A phenylalanine on one of the target's helices lay where two of the starting antibody's heavy-chain loops met, touching both. The target was a pentatricopeptide repeat-containing protein from fabids, and the binder was an antibody Fv. All structures and outcomes here came from computation rather than measurement.

Target: MTFDTLISCACEHSQEEAALKLLKKMEEDSCKPGVHTYAPLLKICCRKKRMKVLYFLLDHMFKNDVSIEVGTYSLLVRGLCKNGKLENACSFFEEMVLKGFVPKDSTYKMLIEELQVKGMEKEKKHIEKLMLQAKEKPNV

Starting design: VH: QVQLQQSAAELARPGASVKMSCKASGYTSSRAIIHWIKQRPGQGLEWIGYIIFLSGKTEYNQKFRDKTTLTADKSSSTAYMQLSSLTSEDSAVYYCARMNYFFHNLEYWGQGTLVTVSA VL: QAVVTQESALTTSPGETVTLTCRSSTGALADDYYANWVQEKPDHLFTGLIGGDNDRNPGVPARFSGSLIGDKAALTITGAQTEDEAIYFCALTHRRRAVFGGGTKLTVL

A model of the two together, with the target as the first chain:
């Protein structure tokens, strides 16, 4: 049974501490984590509002040069929005567009609504511009 | 470890422009946020602005918006700050500092670039 | 624009606990504000200590801790050491924009 399978299983049963220990063991065994390793961990951290653990995992992903897929971008933007971390949500939304992905309308509307509630007009206008750009030049 | 190496001291005349650099080394700089800070003797630290390498997005302290231009080159992991229309009030040490993308820490600081503006 | 105020100087002794404070002129801060603490040692050597509320940078000793409550950020050094003699700057950040305090000179006798 692979590390990715075990980590996903632990996350499905809300055992994030066990999943984190498996990630640590994966590295000790010289197995390189990939995007599929991190995705279930990121999801459970957003759901359980474990923001410091989420940030540790994201920093860990950056240090290992792990690329982020469109589904993971959507998960992060929505999760950060629901946890009130709007600056980071905007940053991942922008990164998604710059990499050529087109955000789903539901993800876009969630972010725009939260930015409006918080009075972040400069950020809101930037996100609106990015969404327009993404729709007009999909798949560059 | 991450290190920020800033360019050498600048001596300039009033009215001129200077452009200084801040080269990041260590782990990836694609998501780096580089802040620029001014220190005059006896004045403490003043925040100038930041740039995000990935997008080129900038933010400025309003005081410095007409004075400064921030740019970045992702391929060389180097951020730049240009100061224009120099006056004696621009004589200072200018620091770059890397903010952690997620924890918002100003973790690593460059050694500073001294700018001296003399008539 | 907010003004961030710090003590100008503090004196402590090795082994003592000392707390440096940092206040915003705008009163109580929302939960999307962060406090940064930066140490300046001789020859303009700046080291980031604490970010967020209490996130120590790598390599920063555990004796350093931070908090942000209301309009007040604090840096606590539990068991001060002679090498902790330095100038400490507070920066309050909001939406990645920063405002620096005037710095506190800490003397360890």
């Amino acid at each position: 049974m692979t590390f990715d399978t075990l980590i996903s299983c632990a996350c499905e049963h809300s055992q994030e501490e066990a999943a984190l220990k498996l990630l640590k063991k994966m590295e000790e065994d010289s197995c390189k984590p990939g995007v599929h390793t991190y995705a279930p961990l990121l999801k459970i951290c957003c759901r359980k509002k474990r923001m410091k653990v989420l940030y540790f995992l994201l920093d860990h992903m950056f240090k290992n040069d792990v690329s982020i897929e469109v589904g993971t971008y959507s998960l992060l933007v929505r999760g950060l929005c629901k946890n009130g971390k709007l600056e980071n949500a905007c940053s991942f939304f922008e990164e998604m567009v710059l990499k050529g992905f087109v955000p789903k309308d539901s993800t876009y509307k969630m972010l725009i609504e939260e930015l409006q509630v918080k009075g972040m007009e400069k950020e809101k206008k930037h996100i609106e511009k990015l969404m327009l750009q993404a729709k007009e030049k999909p798949n560059v | 470890q991450v290190q920020l190496q800033q360019s050498a001291a600048e001596l300039a005349r009033p009215g001129a422009s200077v452009k200084m650099s801040c080269k990041a080394s260590g782990y990836t700089s694609s998501r780096a946020i580089i802040h620029w800070i001014k220190q005059r003797p006896g004045q403490g630290l003043e925040w100038i602005g930041y740039i995000i390498f990935l997008s080129g997005k900038t933010e400025y302290n309003q005081k410095f918006r007409d004075k400064t231009t921030l740019t970045a080159d992702k391929s060389s992991s180097t951020a730049y700050m240009q100061l224009s229309s120099l006056t004696s009030e621009d004589s200072a040490v200018y620091y770059c500092a890397r903010m952690n993308y997620f924890f918002h820490n100003l973790e690593y600081w460059g050694q500073g670039t001294l700018v001296t503006v003399s008539a | 624009q907010a003004v961030v105020t710090q003590e100008s100087a503090l004196t402590t002794s090795p082994g003592e606990t000392v707390t440096l404070t940092c206040r915003s002129s705008t009163g109580a801060l929302a939960d999307d504000y962060y406090a940064n603490w930066v140490q300046e040692k001789p020859d303009h050597l700046f080291t980031g200590l604490i970010g967020g509320d209490n996130d120590r940078n790598p390599g920063v000793p555990a004796r350093f801790s931070g908090s942000l409550i209301g309009d007040k950020a604090a840096l606590t050094i539990t068991g001060a050491q002679t090498e902790d003699e330095a100038i400490y700057f507070c920066a309050l950040t909001h939406r990645r924009r920063a405002v620096f305090g005037g710095g506190t000179k800490l003397t360890v006798l």

Numbering is sequential along each chain, not by an antibody convention. Binder residues are marked heavy or light; all others are the target's. The baseline, meaning the best design so far, began as the starting design.

## Candidate 1

Heavy F102→W enlarged a CDR-H3 ring nestled among Y55, L58, D59, F62 and F92. Under this mutation, predicted binding was worse. No reliable pose emerged, perhaps because the indole was too broad for the pocket.

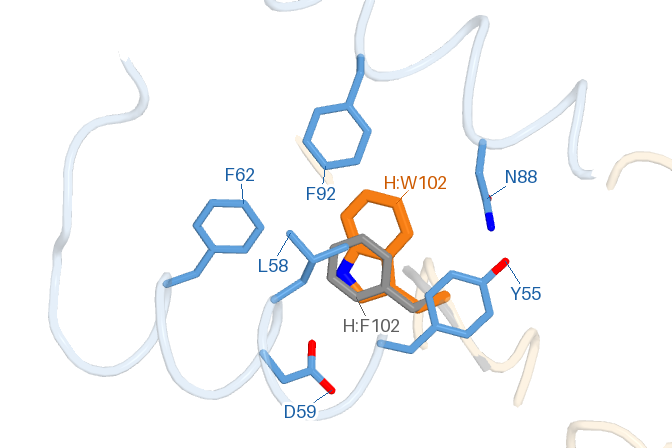
Heavy F102→W beside target L58, F62 and F92, with the old side chain gray, the new one orange and target residues blue. In every panel, a dashed line is a polar contact in that particular model; a bond that most other predictions lack is treated as absent in the text.

## Candidate 2

Heavy R31→N replaced a CDR-H1 arginine that lay against F62 and formed a salt bridge with E95, close to the like-charged K99. The mutation left the modelled hold looser than the baseline's. The binder could not be placed with confidence; a small amide may have covered too little of F62.

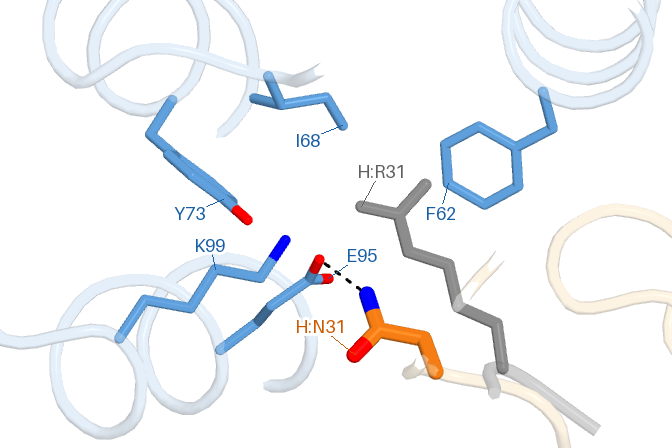
Heavy R31→N near target F62, E95 and K99.

## Candidate 3

Four mutations came together: heavy R31→H, heavy F102→Y, heavy F103→D and light D55→L. The first two old residues shared F62, heavy F103 touched Y55, and light D55 had no lasting contact. The set was expected to weaken the complex. It gave no dependable pose, and no single mutation could be blamed.

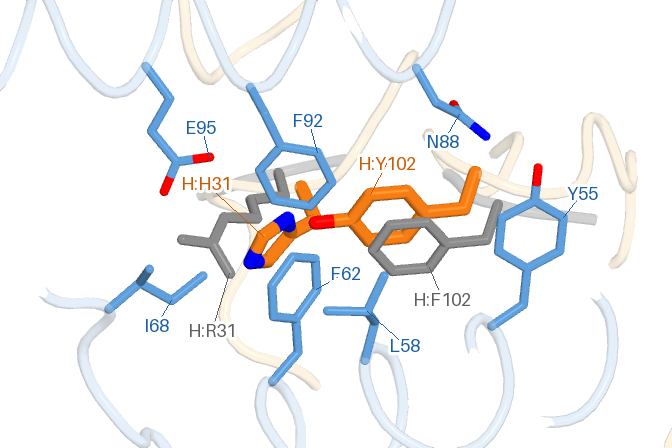
Heavy F102→Y and heavy R31→H, laid onto the earlier pose, near target F62, F92 and E95.

## Candidate 4

Heavy L54→M changed a CDR-H2 leucine resting on E95. The variant was predicted to perform on par with the baseline and was not kept. Methionine rested on E95 too, suggesting that either greasy side chain could cover that glutamate's carbons.

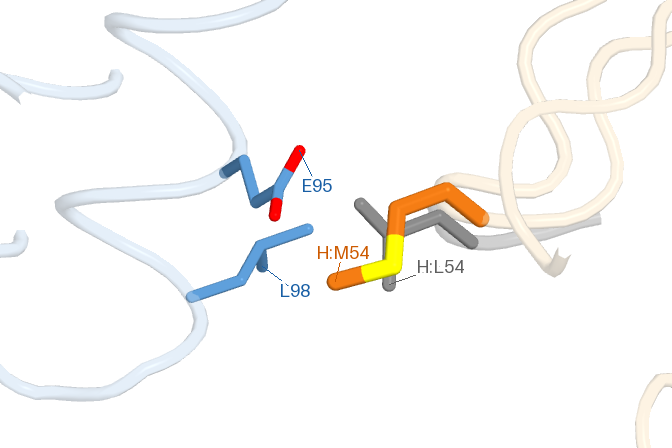
Heavy L54→M beside target E95 and L98.

## Candidate 5

Heavy E59→W removed a CDR-H2 glutamate that touched K122 and paired with its charge. Computed affinity seemed about the same, so the baseline stood. Tryptophan lay against the lysine, and its broad face may have made up for the lost salt bridge.

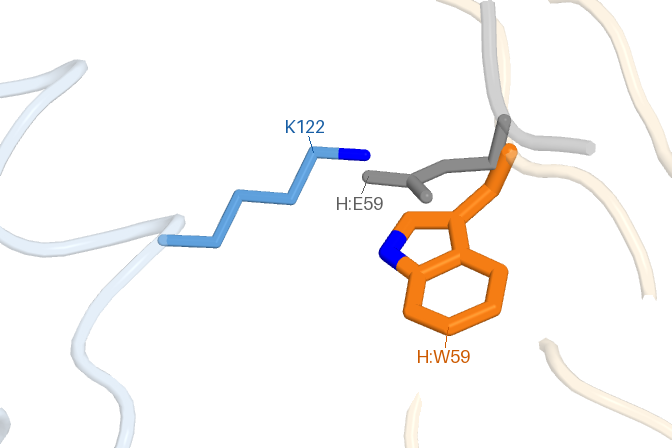
Heavy E59→W beside target K122.

## Candidate 6

Heavy S55→N altered a CDR-H2 serine that touched and hydrogen-bonded to E94. The mutation was predicted to leave the binder essentially unchanged, and serine stayed. Asparagine kept the hydrogen bond, so either small donor apparently served.

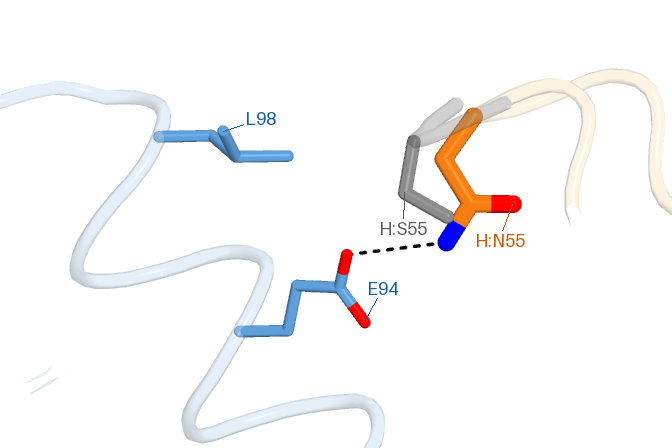
Heavy S55→N near target E94 and L98.

## Candidate 7

Heavy R31→Q put a glutamine in place of the arginine spanning F62 and E95. Predicted binding was worse under this mutation. As with asparagine, no trustworthy pose appeared, so extra reach alone did not seem to make an amide suitable.

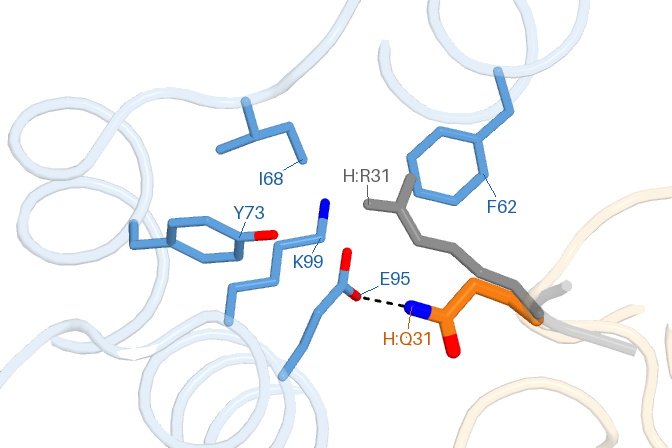
Heavy R31→Q near target F62, E95 and K99.

## Candidate 8

Light D55→L, alone this time, replaced the CDR-L2 aspartate that had no lasting contact. It tightened the modelled hold and entered the baseline. Leucine made no consistent contact either, so the contacts did not explain the gain.

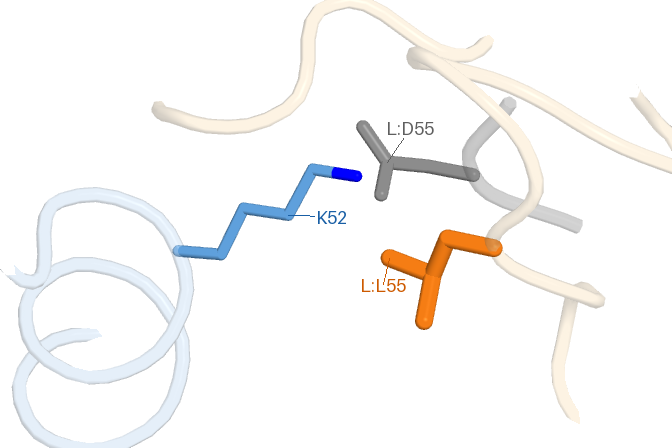
Light D55→L near target K52.

## Candidate 9

Heavy K57→R changed a CDR-H2 lysine with no regular partner on the target. The mutation was expected to strengthen the complex and was carried forward. Arginine lay against H126 and hydrogen-bonded to it. Since the charge was unchanged, the flat guanidinium and its several donors probably made the difference.

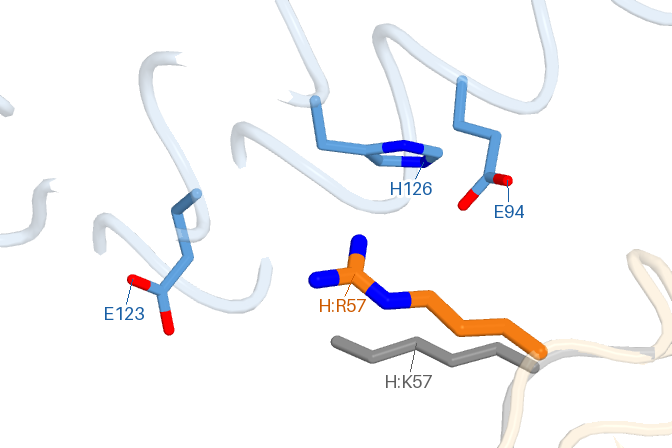
Heavy K57→R near target E94, E123 and H126.

## Candidate 10

This candidate combined heavy R31→H, Y101→F, F103→K and H104→N. Heavy R31 had spanned F62 and E95. In CDR-H3, heavy Y101 had touched and hydrogen-bonded to S91, heavy F103 had lain on Y55 and F56, and heavy H104 had only grazed N88. The variant was predicted to outperform the baseline, and all four mutations were kept.

Heavy H31 stayed on F62 and hydrogen-bonded to E95, without a positive charge crowding K99. Heavy F101 gave up its hydrogen bond but sat against both S91 and F92. Heavy K103 lay along Y55 and formed a salt bridge with D59, while heavy N104 and the backbone of heavy F102 hydrogen-bonded to N88. Light D53 also gained a hydrogen bond to Y55 and a salt bridge with K85.

Credit belonged to the group. Still, the pairing with D59 suggested that the aspartate at heavy 103 in candidate 3 might have been repelled.

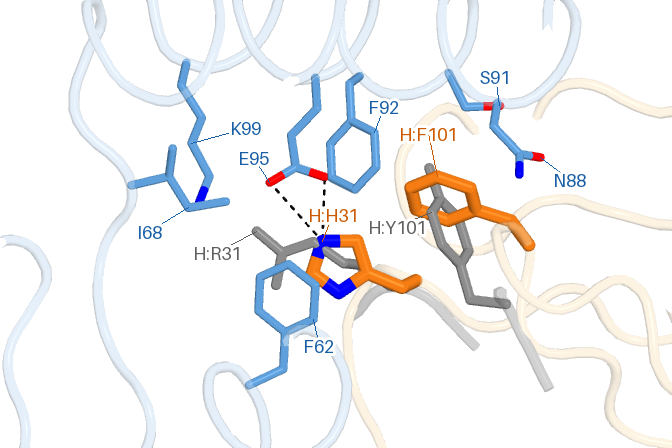
Heavy R31→H and heavy Y101→F near target F62, S91, F92 and E95.

## Candidate 11

Heavy F102→Y, now alone, added a hydroxyl to the ring among Y55, L58, D59, F62 and F92. Computed affinity appeared higher, and this became the baseline. The ring left Y55 but kept L58, F62 and F92, while gaining hydrogen bonds to the side chain and backbone of D59. Heavy Y27 also bonded to the backbone of F62 and K63, though light D32 came near the like-charged E87. The pocket seemed to suit a single ring, with a polar tip to meet D59.

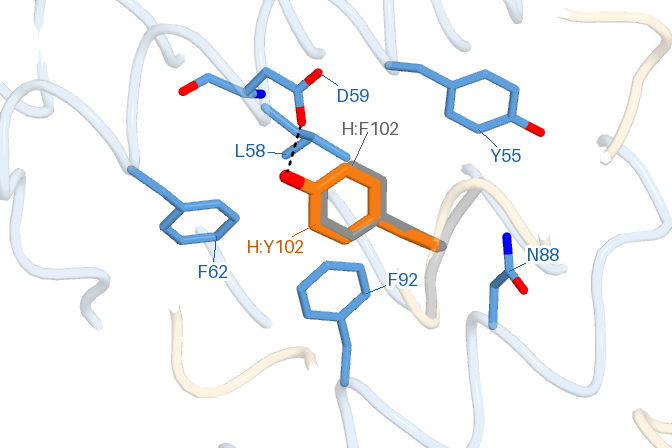
Heavy F102→Y among target L58, D59, F62 and F92.

## Candidate 12

Light R96→Y replaced a CDR-L3 arginine that lay on E87 and hydrogen-bonded to N88 and S91. The binder was predicted to be about as good as before, and arginine stayed. Tyrosine preserved those contacts and added a bond to the backbone of E87, while heavy Y27 lost its bond to K63. Hydrogen bonding probably mattered more here than charge.

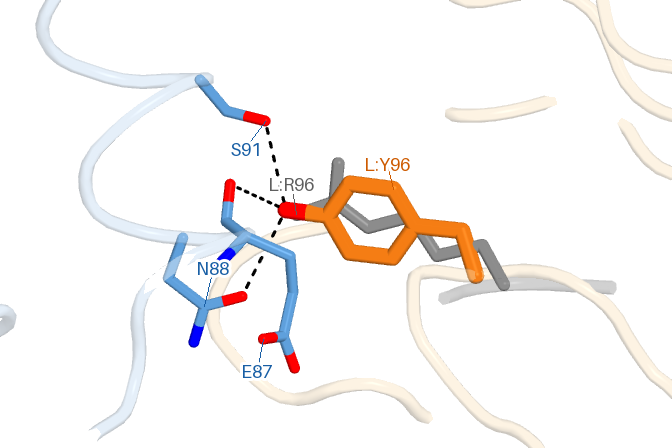
Light R96→Y beside target E87, N88 and S91.

## Candidate 13

Heavy F101→Y restored the original hydroxyl to the ring lying on S91 and F92. Under this reversion, predicted binding was far worse. The pose shifted, and the tyrosine only brushed S91 and E95. Heavy Y102 found Y55 and E95, but heavy Y27 lost F62 and K63, and heavy K103 approached the like-charged K63. The starting design had accommodated tyrosine, so the remodelled loop may have left no room for its hydroxyl.

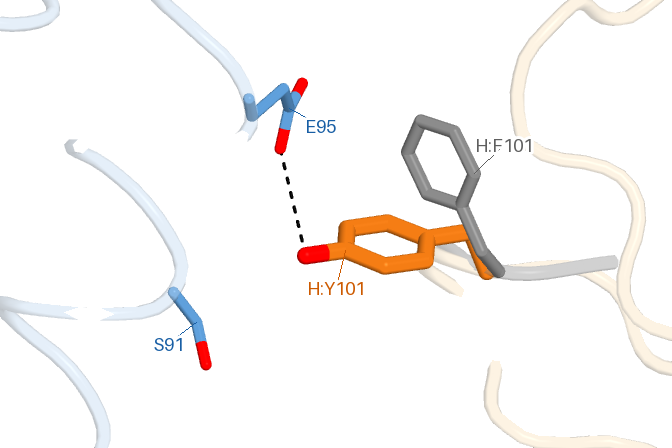
Heavy F101→Y near target S91 and E95, with the old binder laid onto the new pose.

## Candidate 14

Heavy L54→I moved the branch point of a leucine that now touched E95 and L98. The modelled hold was much as it had been, and the baseline stood. Isoleucine kept only L98; elsewhere, the bond from heavy Y27 to K63 and the unfavorable approach of light D32 to E87 both disappeared. The position seemed tolerant of different aliphatic shapes.

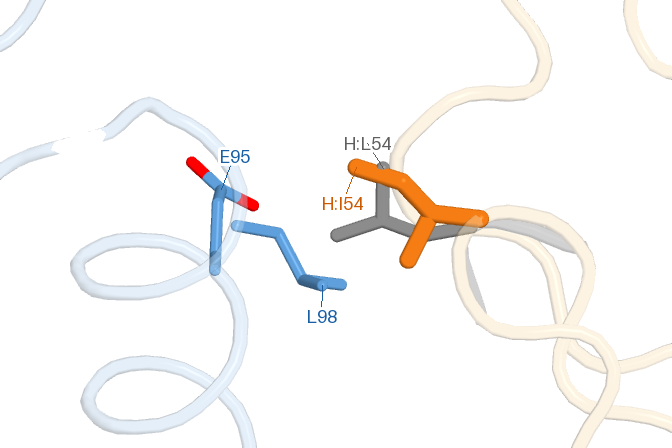
Heavy L54→I beside target E95 and L98.

## Candidate 15

Heavy H31→K replaced the histidine that lay on F62 and hydrogen-bonded to E95. The mutation was expected to weaken the complex greatly, and no credible pose was found. Positive charge was apparently not enough. Arginine and histidine both offer a sizeable flat group with donors, which lysine lacks and the amides may supply too sparingly.

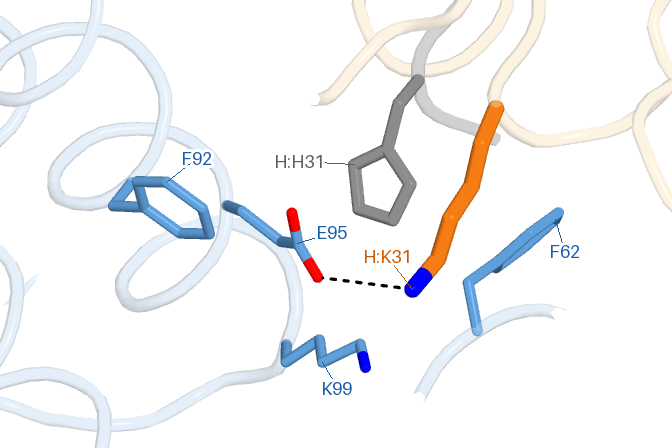
Heavy H31→K near target F62, E95 and K99.

## What the target favored

The best design was candidate 11, predicted to bind far better than the start and with a confidently modelled interface. It carried heavy R31→H, K57→R, Y101→F, F102→Y, F103→K and H104→N, plus light D55→L.

Final design: VH: QVQLQQSAAELARPGASVKMSCKASGYTSSHAIIHWIKQRPGQGLEWIGYIIFLSGRTEYNQKFRDKTTLTADKSSSTAYMQLSSLTSEDSAVYYCARMNFYKNNLEYWGQGTLVTVSA VL: QAVVTQESALTTSPGETVTLTCRSSTGALADDYYANWVQEKPDHLFTGLIGGDNLRNPGVPARFSGSLIGDKAALTITGAQTEDEAIYFCALTHRRRAVFGGGTKLTVL

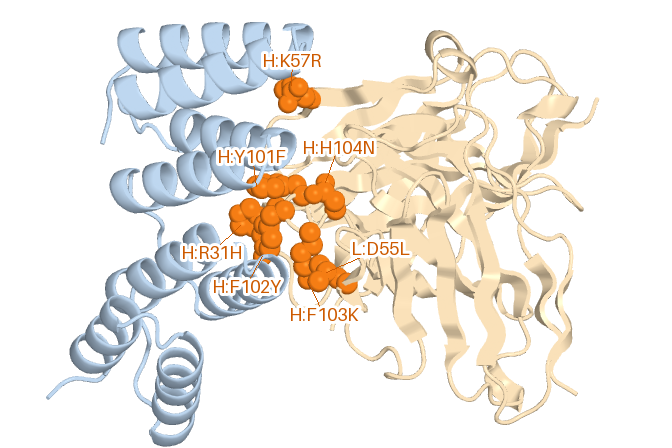
The final complex, with the target pale blue, the binder pale orange and side chains changed from the start as orange spheres.

The predictions favored an aromatic core in CDR-H3: tyrosine at heavy 102 to fill the L58, F62 and F92 pocket and reach D59, and phenylalanine at heavy 101 against S91 and F92. Heavy 31 suited histidine or arginine between F62 and E95. Lysine at heavy 103 and asparagine at heavy 104 complemented D59 and N88, though neither was tested alone.

Around that core, the models preferred arginine at heavy 57, by H126, and leucine at light 55. In the final complex, the former also paired with E94 and the latter rested on K52 and Y55. Heavy 54, 55 and 59 and light 96 tolerated the substitutions tried, without gain.

The predictions argued against tryptophan at heavy 102, an amide or lysine at heavy 31, tyrosine at heavy 101 in the remodelled loop and, more tentatively, an acid at heavy 103.